Biochemist: The target is EthD, the ethyl tert-butyl ether degradation protein: MAGAKIVVLYPRPKDIEAFDRIYHDEHVPMVGEKMSHKTKVVISKVVASPQGEPPFHLVVELYYKSMADLQASAGSAGGKETVDHAHEISTGGAPIFLITEEETLTF

The starting design is an 80-residue minibinder: MSPKEELEEVLREPFPFYEWLRLFFFYYAVDEGESPEALREKFEEAREYVREEIEKTSGETRRRNERGLRTLEKLYEAVR

A model of the two together, with the target as the first chain:
Amino acid sequence: MAGAKIVVLYPRPKDIEAFDRIYHDEHVPMVGEKMSHKTKVVISKVVASPQGEPPFHLVVELYYKSMADLQASAGSAGGKETVDHAHEISTGGAPIFLITEEETLTF
Amino acid sequence: MSPKEELEEVLREPFPFYEWLRLFFFYYAVDEGESPEALREKFEEAREYVREEIEKTSGETRRRNERGLRTLEKLYEAVR
Repeated sequence: MAGAKIVVLYPRPKDIEAFDRIYHDEHVPMVGEKMSHKTKVVISKVVASPQGEPPFHLVVELYYKSMADLQASAGSAGGKETVDHAHEISTGGAPIFLITEEETLTF
Repeated sequence: MSPKEELEEVLREPFPFYEWLRLFFFYYAVDEGESPEALREKFEEAREYVREEIEKTSGETRRRNERGLRTLEKLYEAVR
């Protein structure tokens, strides 16, 4: 069973400082509490792109050991609450959700 | 077009995230060849969820949910 991820891409919000505050103070604790089975969460602030103005402000990756664990997490009541809140706070447009399977190569 | 391909087409359309997830989890289970018991459990869960969303929604969202339900049921009948 390959590992799986939920990838969340937040469009650039109208007020970055307000978004970052709400994300940190409200959304992060909710992810910690409500997104069961996750093994790691990586939060990446987009700083630049050679293509010009980046279309996203924040890239978030929720790691799971398997698609089954991802399904249990995202499919729960806590998962729905978390996704609803992500939509609520994403003032730059609806967040983009991607479900991925992954292969890890070590060099 | 097979029932699996029909649900795949539904999944390629924009969908509210949570309705999409339920359809996707069933589609994924079929694609992975999961057991009949697992397919039944995921089908029943998806069907219940989408039926509830149909009752709560109207307009385009409702029509999308109704289409999702029909294709979900068609695929399950084909693989049960």

Where do they meet?

Structural biologist: At target Met67, Leu70, Gln71, Ala74, Gly75, Lys80 and Val83 in helices, Ser76 in a loop, and Phe97 and Ile99 in strands. The binder's second helix supplies most contacts. Every structure and binding effect here is a computed prediction, with no measurement behind it.

Biochemist: If we make Phe25Ile + Tyr49His in the binder, do we lose affinity?

Structural biologist: No, we are predicted to gain it, and this mutant becomes the incumbent, our best so far. Phe25 lies against target Leu70 and Gln71. Isoleucine keeps only Gln71, while binder Phe17 picks up target Ala74. Position 49, in the third helix, makes no lasting contact either way. A smaller residue at 25 may let the helix settle, though the replacements aren't separated.

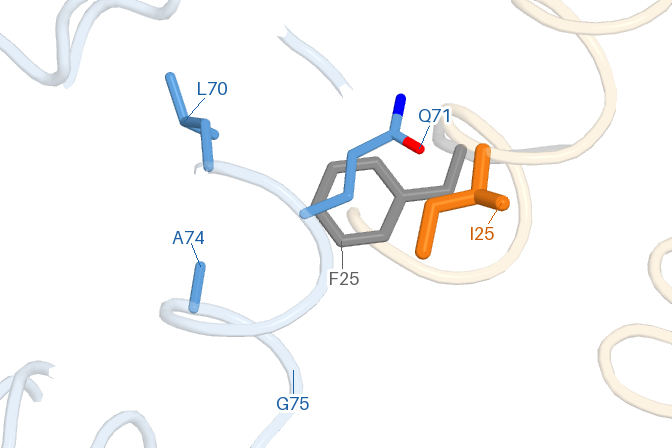
Phe25Ile beside target Leu70, Gln71, Ala74 and Gly75, with the old side chain gray, the new one orange and the target blue. The close-ups each come from a single predicted structure, whose polar contacts are dashed; the text follows the consensus of the predictions, so the two can differ.

Biochemist: Suppose we introduce Tyr18Phe + Tyr28Gln. What happens to binding?

Structural biologist: Predicted binding decreases, so the incumbent stays. Tyr18 hydrogen-bonds to the target's Gly75 backbone and rests on Gly75 and Lys80. Phenylalanine lacks the hydroxyl and sits against Gly79, Lys80 and Val83. Tyr28 contacts target Met67 and hydrogen-bonds to Glu101, whereas glutamine only grazes that area. Either change could be responsible.

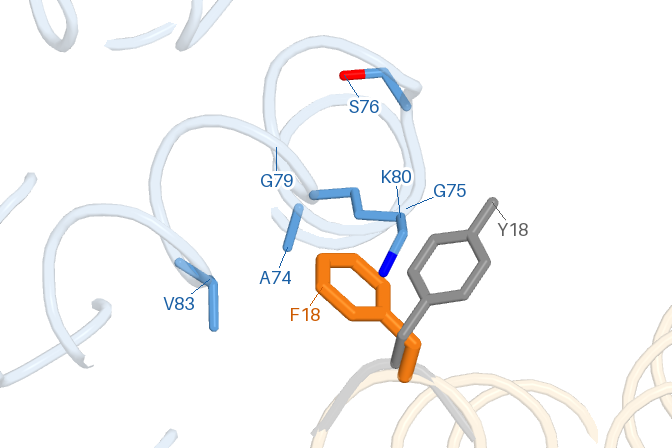
Tyr18Phe with target Gly75, Gly79, Lys80 and Val83.

Biochemist: Can you tell me whether Leu21Met + Arg22His + Tyr28Gln improves or worsens binding?

Structural biologist: It improves it greatly in the prediction, and all three carry forward. Leu21 touches only target Ala74, but the longer, flexible methionine also reaches Gln71 and Ile99. His22 keeps the arginine's hydrogen bond to the target's Gly75 backbone and adds packing there. Gln28 gives up its hold on target Glu101, while binder Glu32 no longer sits near that like charge. Better packing and less repulsion may both contribute.

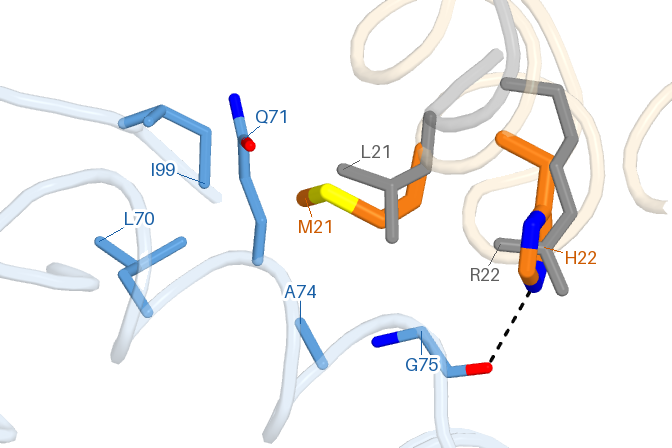
Leu21Met + Arg22His with target Gln71, Ala74, Gly75 and Ile99.

Biochemist: Would you keep the Ile25Asn mutant or drop it?

Structural biologist: Drop it; predicted binding suffers badly. Asparagine still meets target Gln71, but binder Met21 loses target Ile99, and binder Tyr18 loses its hydrogen bond. A polar amide is probably a poor substitute for hydrocarbon packed against the target's helix.

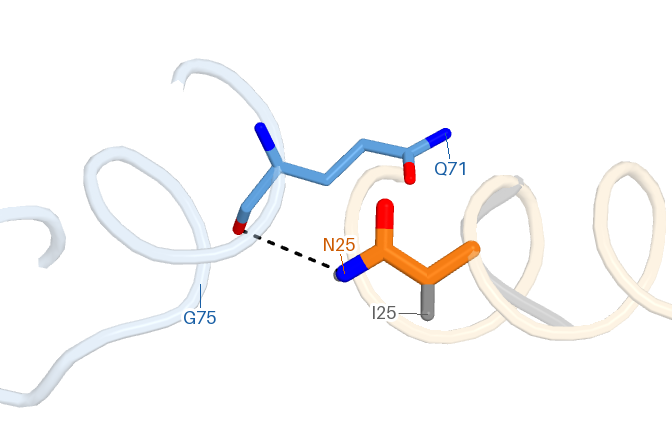
Ile25Asn with target Gln71 and Gly75.

Biochemist: If we go back with Ile25Phe, do we lose affinity?

Structural biologist: Yes, computed affinity falls sharply. The ring regains target Leu70 alongside Gln71, but binder Phe17 and Met21 both come off target Ala74, with Phe17 picking up Ile99. The Tyr18 hydrogen bond goes too. I infer that bulk here shifts the neighbors, so an added contact can be a bad trade.

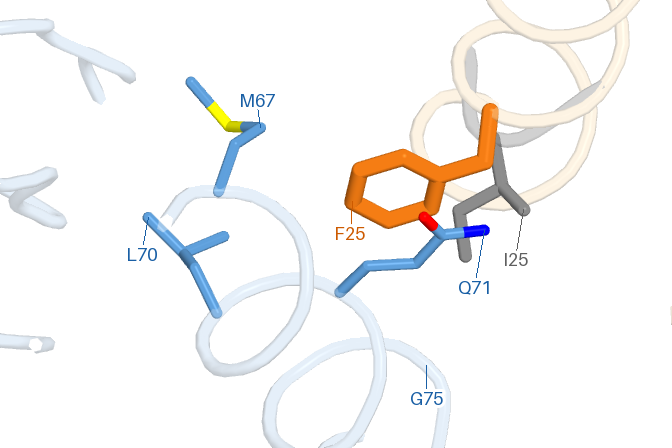
Ile25Phe with target Met67, Leu70, Gln71 and Gly75.

Biochemist: Say we introduce Phe24Trp + Ile25Leu. What happens?

Structural biologist: Modelled binding decreases steeply. Tryptophan presses on target Met67, Gln71 and Ile99, which Phe24 only brushes, and leucine still meets Gln71. Binder Glu53 even gains a salt bridge to target Lys80, although Tyr18's hydrogen bond disappears. These contacts don't readily explain so large a loss.

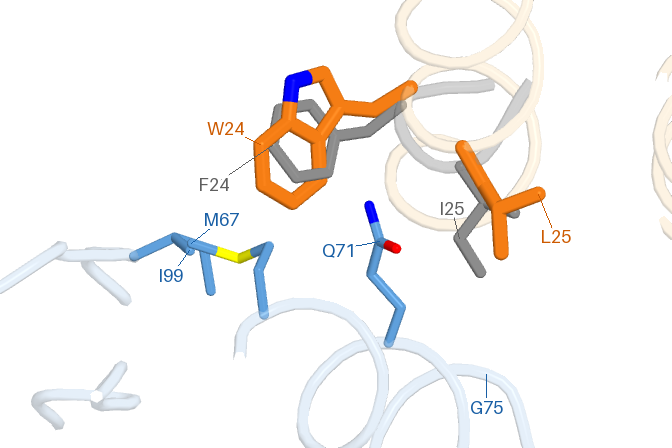
Phe24Trp + Ile25Leu with target Met67, Gln71 and Ile99.

Biochemist: Does Phe17Asp + Tyr18Leu improve or worsen binding?

Structural biologist: It worsens it severely in the prediction, leaving no reliable placement for the binder. In the incumbent, Phe17 covers target Ala74, Val83 and Phe97, and Tyr18 lies along Gly75, Ser76 and Lys80. A carboxylate on that first, nonpolar patch would shed water with little in return, but both rings go at once, so I can't divide the blame.

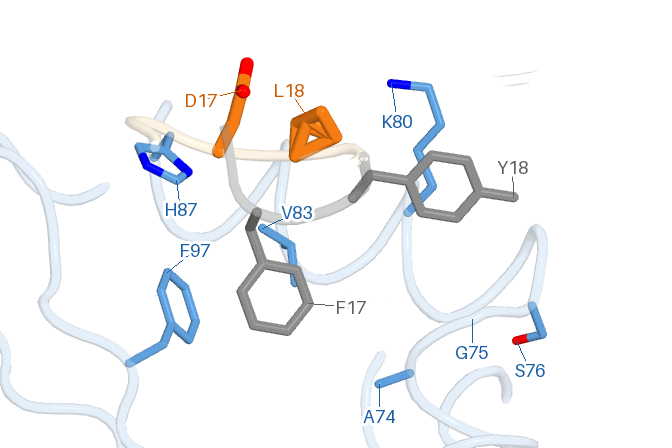
Phe17Asp + Tyr18Leu laid onto the earlier design's pose, with target Ala74, Gly75, Lys80, Val83 and Phe97.

Biochemist: Would you keep or drop Tyr18Val + Met21Leu?

Structural biologist: Drop it; binding is expected to be far weaker. Valine touches target Gly75, Lys80 and Val83, without Tyr18's Ser76 contact or hydrogen bond. Leucine meets Leo70's side of the helix, contacting Leu70 and Ala74, but loses methionine's Gln71 and Ile99. Binder Phe17 also trades target Ala74 for Ile99. Both replacements stay hydrophobic, which suggests that shape and reach matter.

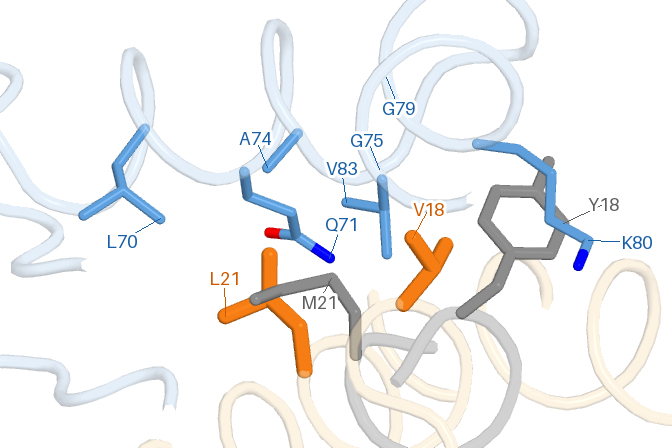
Tyr18Val + Met21Leu with target Leu70, Ala74, Gly75, Lys80 and Val83.

Biochemist: If we make Phe17Leu + Ile25Phe + Arg67Lys, does affinity drop?

Structural biologist: Yes, predicted affinity plunges, and the complex has no trustworthy arrangement. Leucine offers less surface than Phe17 for target Ala74, Val83 and Phe97. Binder Arg67, in the fourth helix, has no stable target contact to lose. Ile25Phe is already damaging alone, so this says little about leucine itself.

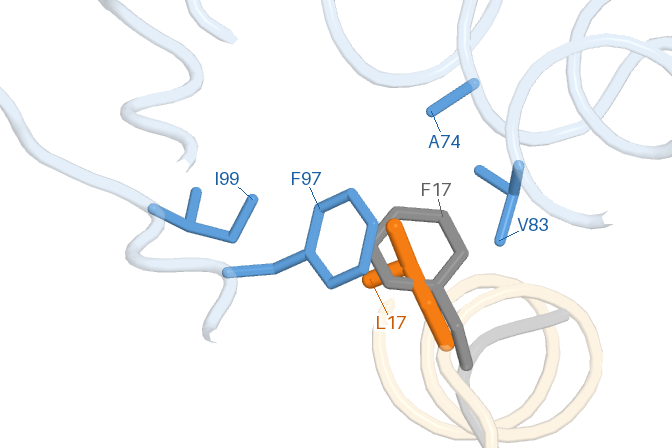
Phe17Leu with target Ala74, Val83, Phe97 and Ile99.

Biochemist: Suppose we introduce Phe24Met alone. What happens to binding?

Structural biologist: It decreases in the model, and the incumbent stands. Phe24 lightly touches target Met67, Gln71 and Ile99. Methionine skims only Gln71, while binder Phe17 gains Ile99. The rigid ring may fill this space more usefully than its light contacts suggest.

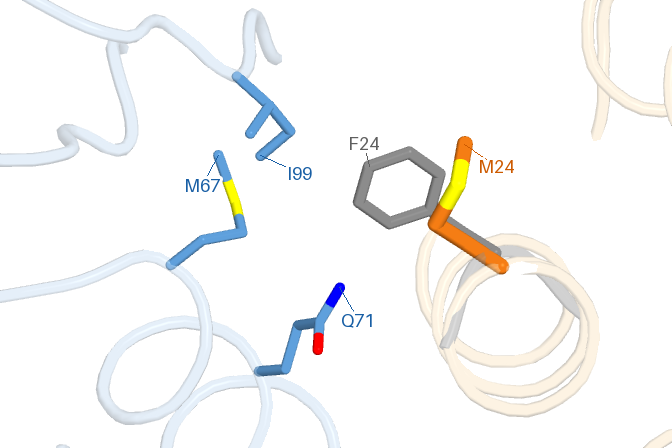
Phe24Met with target Met67, Gln71 and Ile99.

Biochemist: Can you tell me whether Tyr18Asn + Phe43Tyr + His49Tyr helps or hurts?

Structural biologist: It is predicted to hurt. Asn18 retains only target Lys80, losing Gly75 and Ser76. In the binder's third helix, position 43 stays clear of the target and Tyr49 just grazes Gly75. The lost ring at 18 is the likeliest cause, though it isn't isolated.

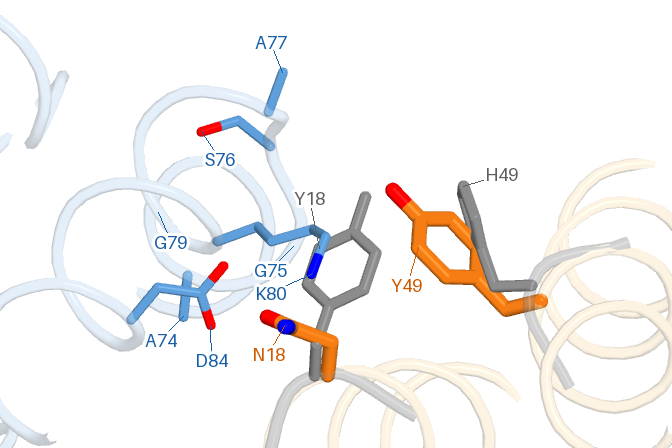
Tyr18Asn + His49Tyr with target Gly75, Ser76 and Lys80.

Biochemist: Would you keep the Ile25Glu mutant?

Structural biologist: No, computed binding suffers heavily. Glutamate still lies against target Gln71. Binder Phe17 gains target Ile99, Met21 gains Leu70 and Glu53 pairs with Lys80, while Tyr18's hydrogen bond is lost. Partly burying a charge where isoleucine sits probably costs more than those additions repay.

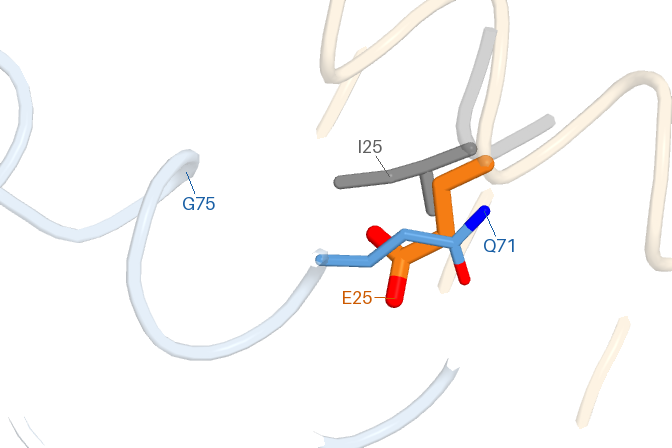
Ile25Glu with target Gln71 and Gly75.

Biochemist: If we make Phe17Gln + Phe24Leu, do we lose affinity?

Structural biologist: Yes, a great deal by prediction, and the binding pose becomes uncertain. Glutamine brings a polar amide to the position facing target Val83 and Phe97, while leucine removes the ring near Ile99. Both plausibly weaken the cover over the target's nonpolar strand residues.

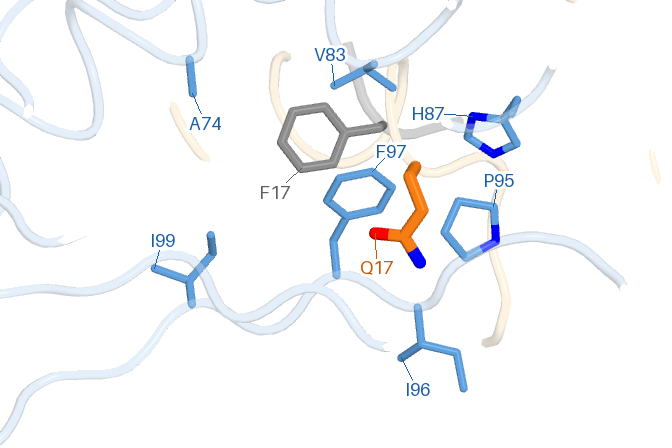
Phe17Gln with target Ala74, Val83, Phe97 and Ile99.

Biochemist: And if we introduce Phe17Tyr + Met21Ile + Phe24Tyr?

Structural biologist: Expected binding decreases sharply. Tyr17 hydrogen-bonds to the target's Ala74 backbone and keeps Val83, but leaves Phe97. Ile21 holds only Ala74, and Tyr24 rests on Ile99. Binder Tyr18 also comes away from target Gly75. The new hydrogen bond apparently can't make up for the packing lost across this mutant.

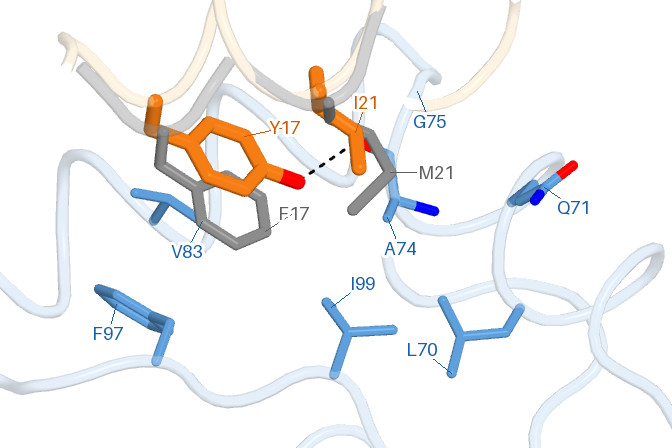
Phe17Tyr + Met21Ile with target Ala74, Val83, Phe97 and Ile99.

Biochemist: Does Tyr18Ala + Phe24Tyr + Thr57Ser improve or worsen things?

Structural biologist: It worsens predicted binding greatly. Alanine keeps target Lys80 but loses Gly75 and Ser76. Tyr24 makes only glancing contact with target Gln71 and Ile99, and position 57, in a binder loop, has no lasting contact with either side chain. I suspect the surface lost at 18, though the hydroxyl at 24 may contribute.

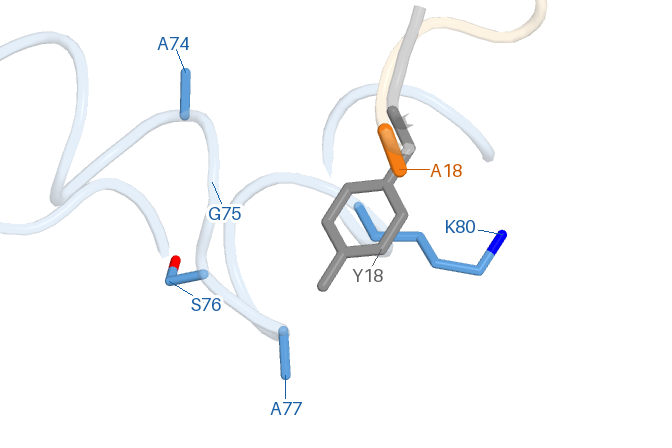
Tyr18Ala with target Gly75, Ser76 and Lys80.

Biochemist: Would you keep or drop Tyr18Phe on its own?

Structural biologist: Keep it; predicted binding improves, making this the incumbent. Phenylalanine stays against target Gly75 and Lys80, giving up Ser76 and the backbone hydrogen bond. That bond is evidently dispensable, so its disappearance in other mutants is a weak explanation for their losses. Glycine, having no side chain, may suit a flat ring, and a hydroxyl must repay the cost of leaving water. The same replacement fares worse when paired with Tyr28Gln before Met21 and His22 are present, so context seems to matter.

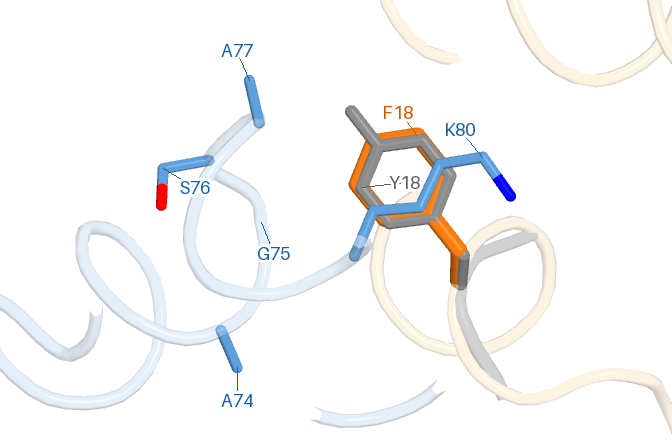
Tyr18Phe with target Gly75, Ser76 and Lys80.

Biochemist: Which design is best overall?

Structural biologist: That one, carrying Tyr18Phe + Leu21Met + Arg22His + Phe25Ile + Tyr28Gln + Tyr49His. Its interface is modelled with confidence, and it is predicted to bind far better than the start. Its sequence is: MSPKEELEEVLREPFPFFEWMHLFIFYQAVDEGESPEALREKFEEAREHVREEIEKTSGETRRRNERGLRTLEKLYEAVR

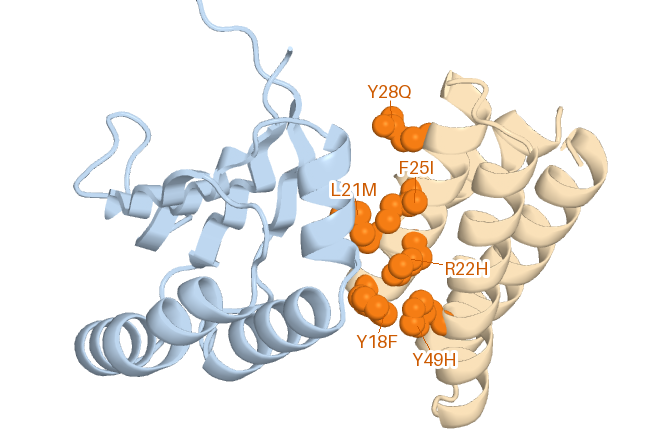
The whole final complex, target pale blue and binder pale orange, with side chains that differ from the start as orange spheres.

Biochemist: So what does this target want from a binder?

Structural biologist: The predictions favor a closely fitted, mostly nonpolar helix face. They favor phenylalanine at binder position 17, over target Ala74, Val83 and Phe97, although it is never replaced alone. At 18 they favor a ring without a hydroxyl against Gly75 and Lys80. Met21 spans target Ala74 and Ile99, and His22 packs and hydrogen-bonds at Gly75, though those two arrive together with Gln28. Phe24 and the unvaried Trp20 cover target Ile99. Position 25 does best with compact, branched isoleucine against Gln71.

They disfavor an amide, a negative charge or a bulky ring at 25, methionine at 24, and combinations that strip the rings from 17 or 18. Extra contacts, hydrogen bonds and salt bridges don't guarantee better predicted binding, and the fit of the whole face appears to count for more.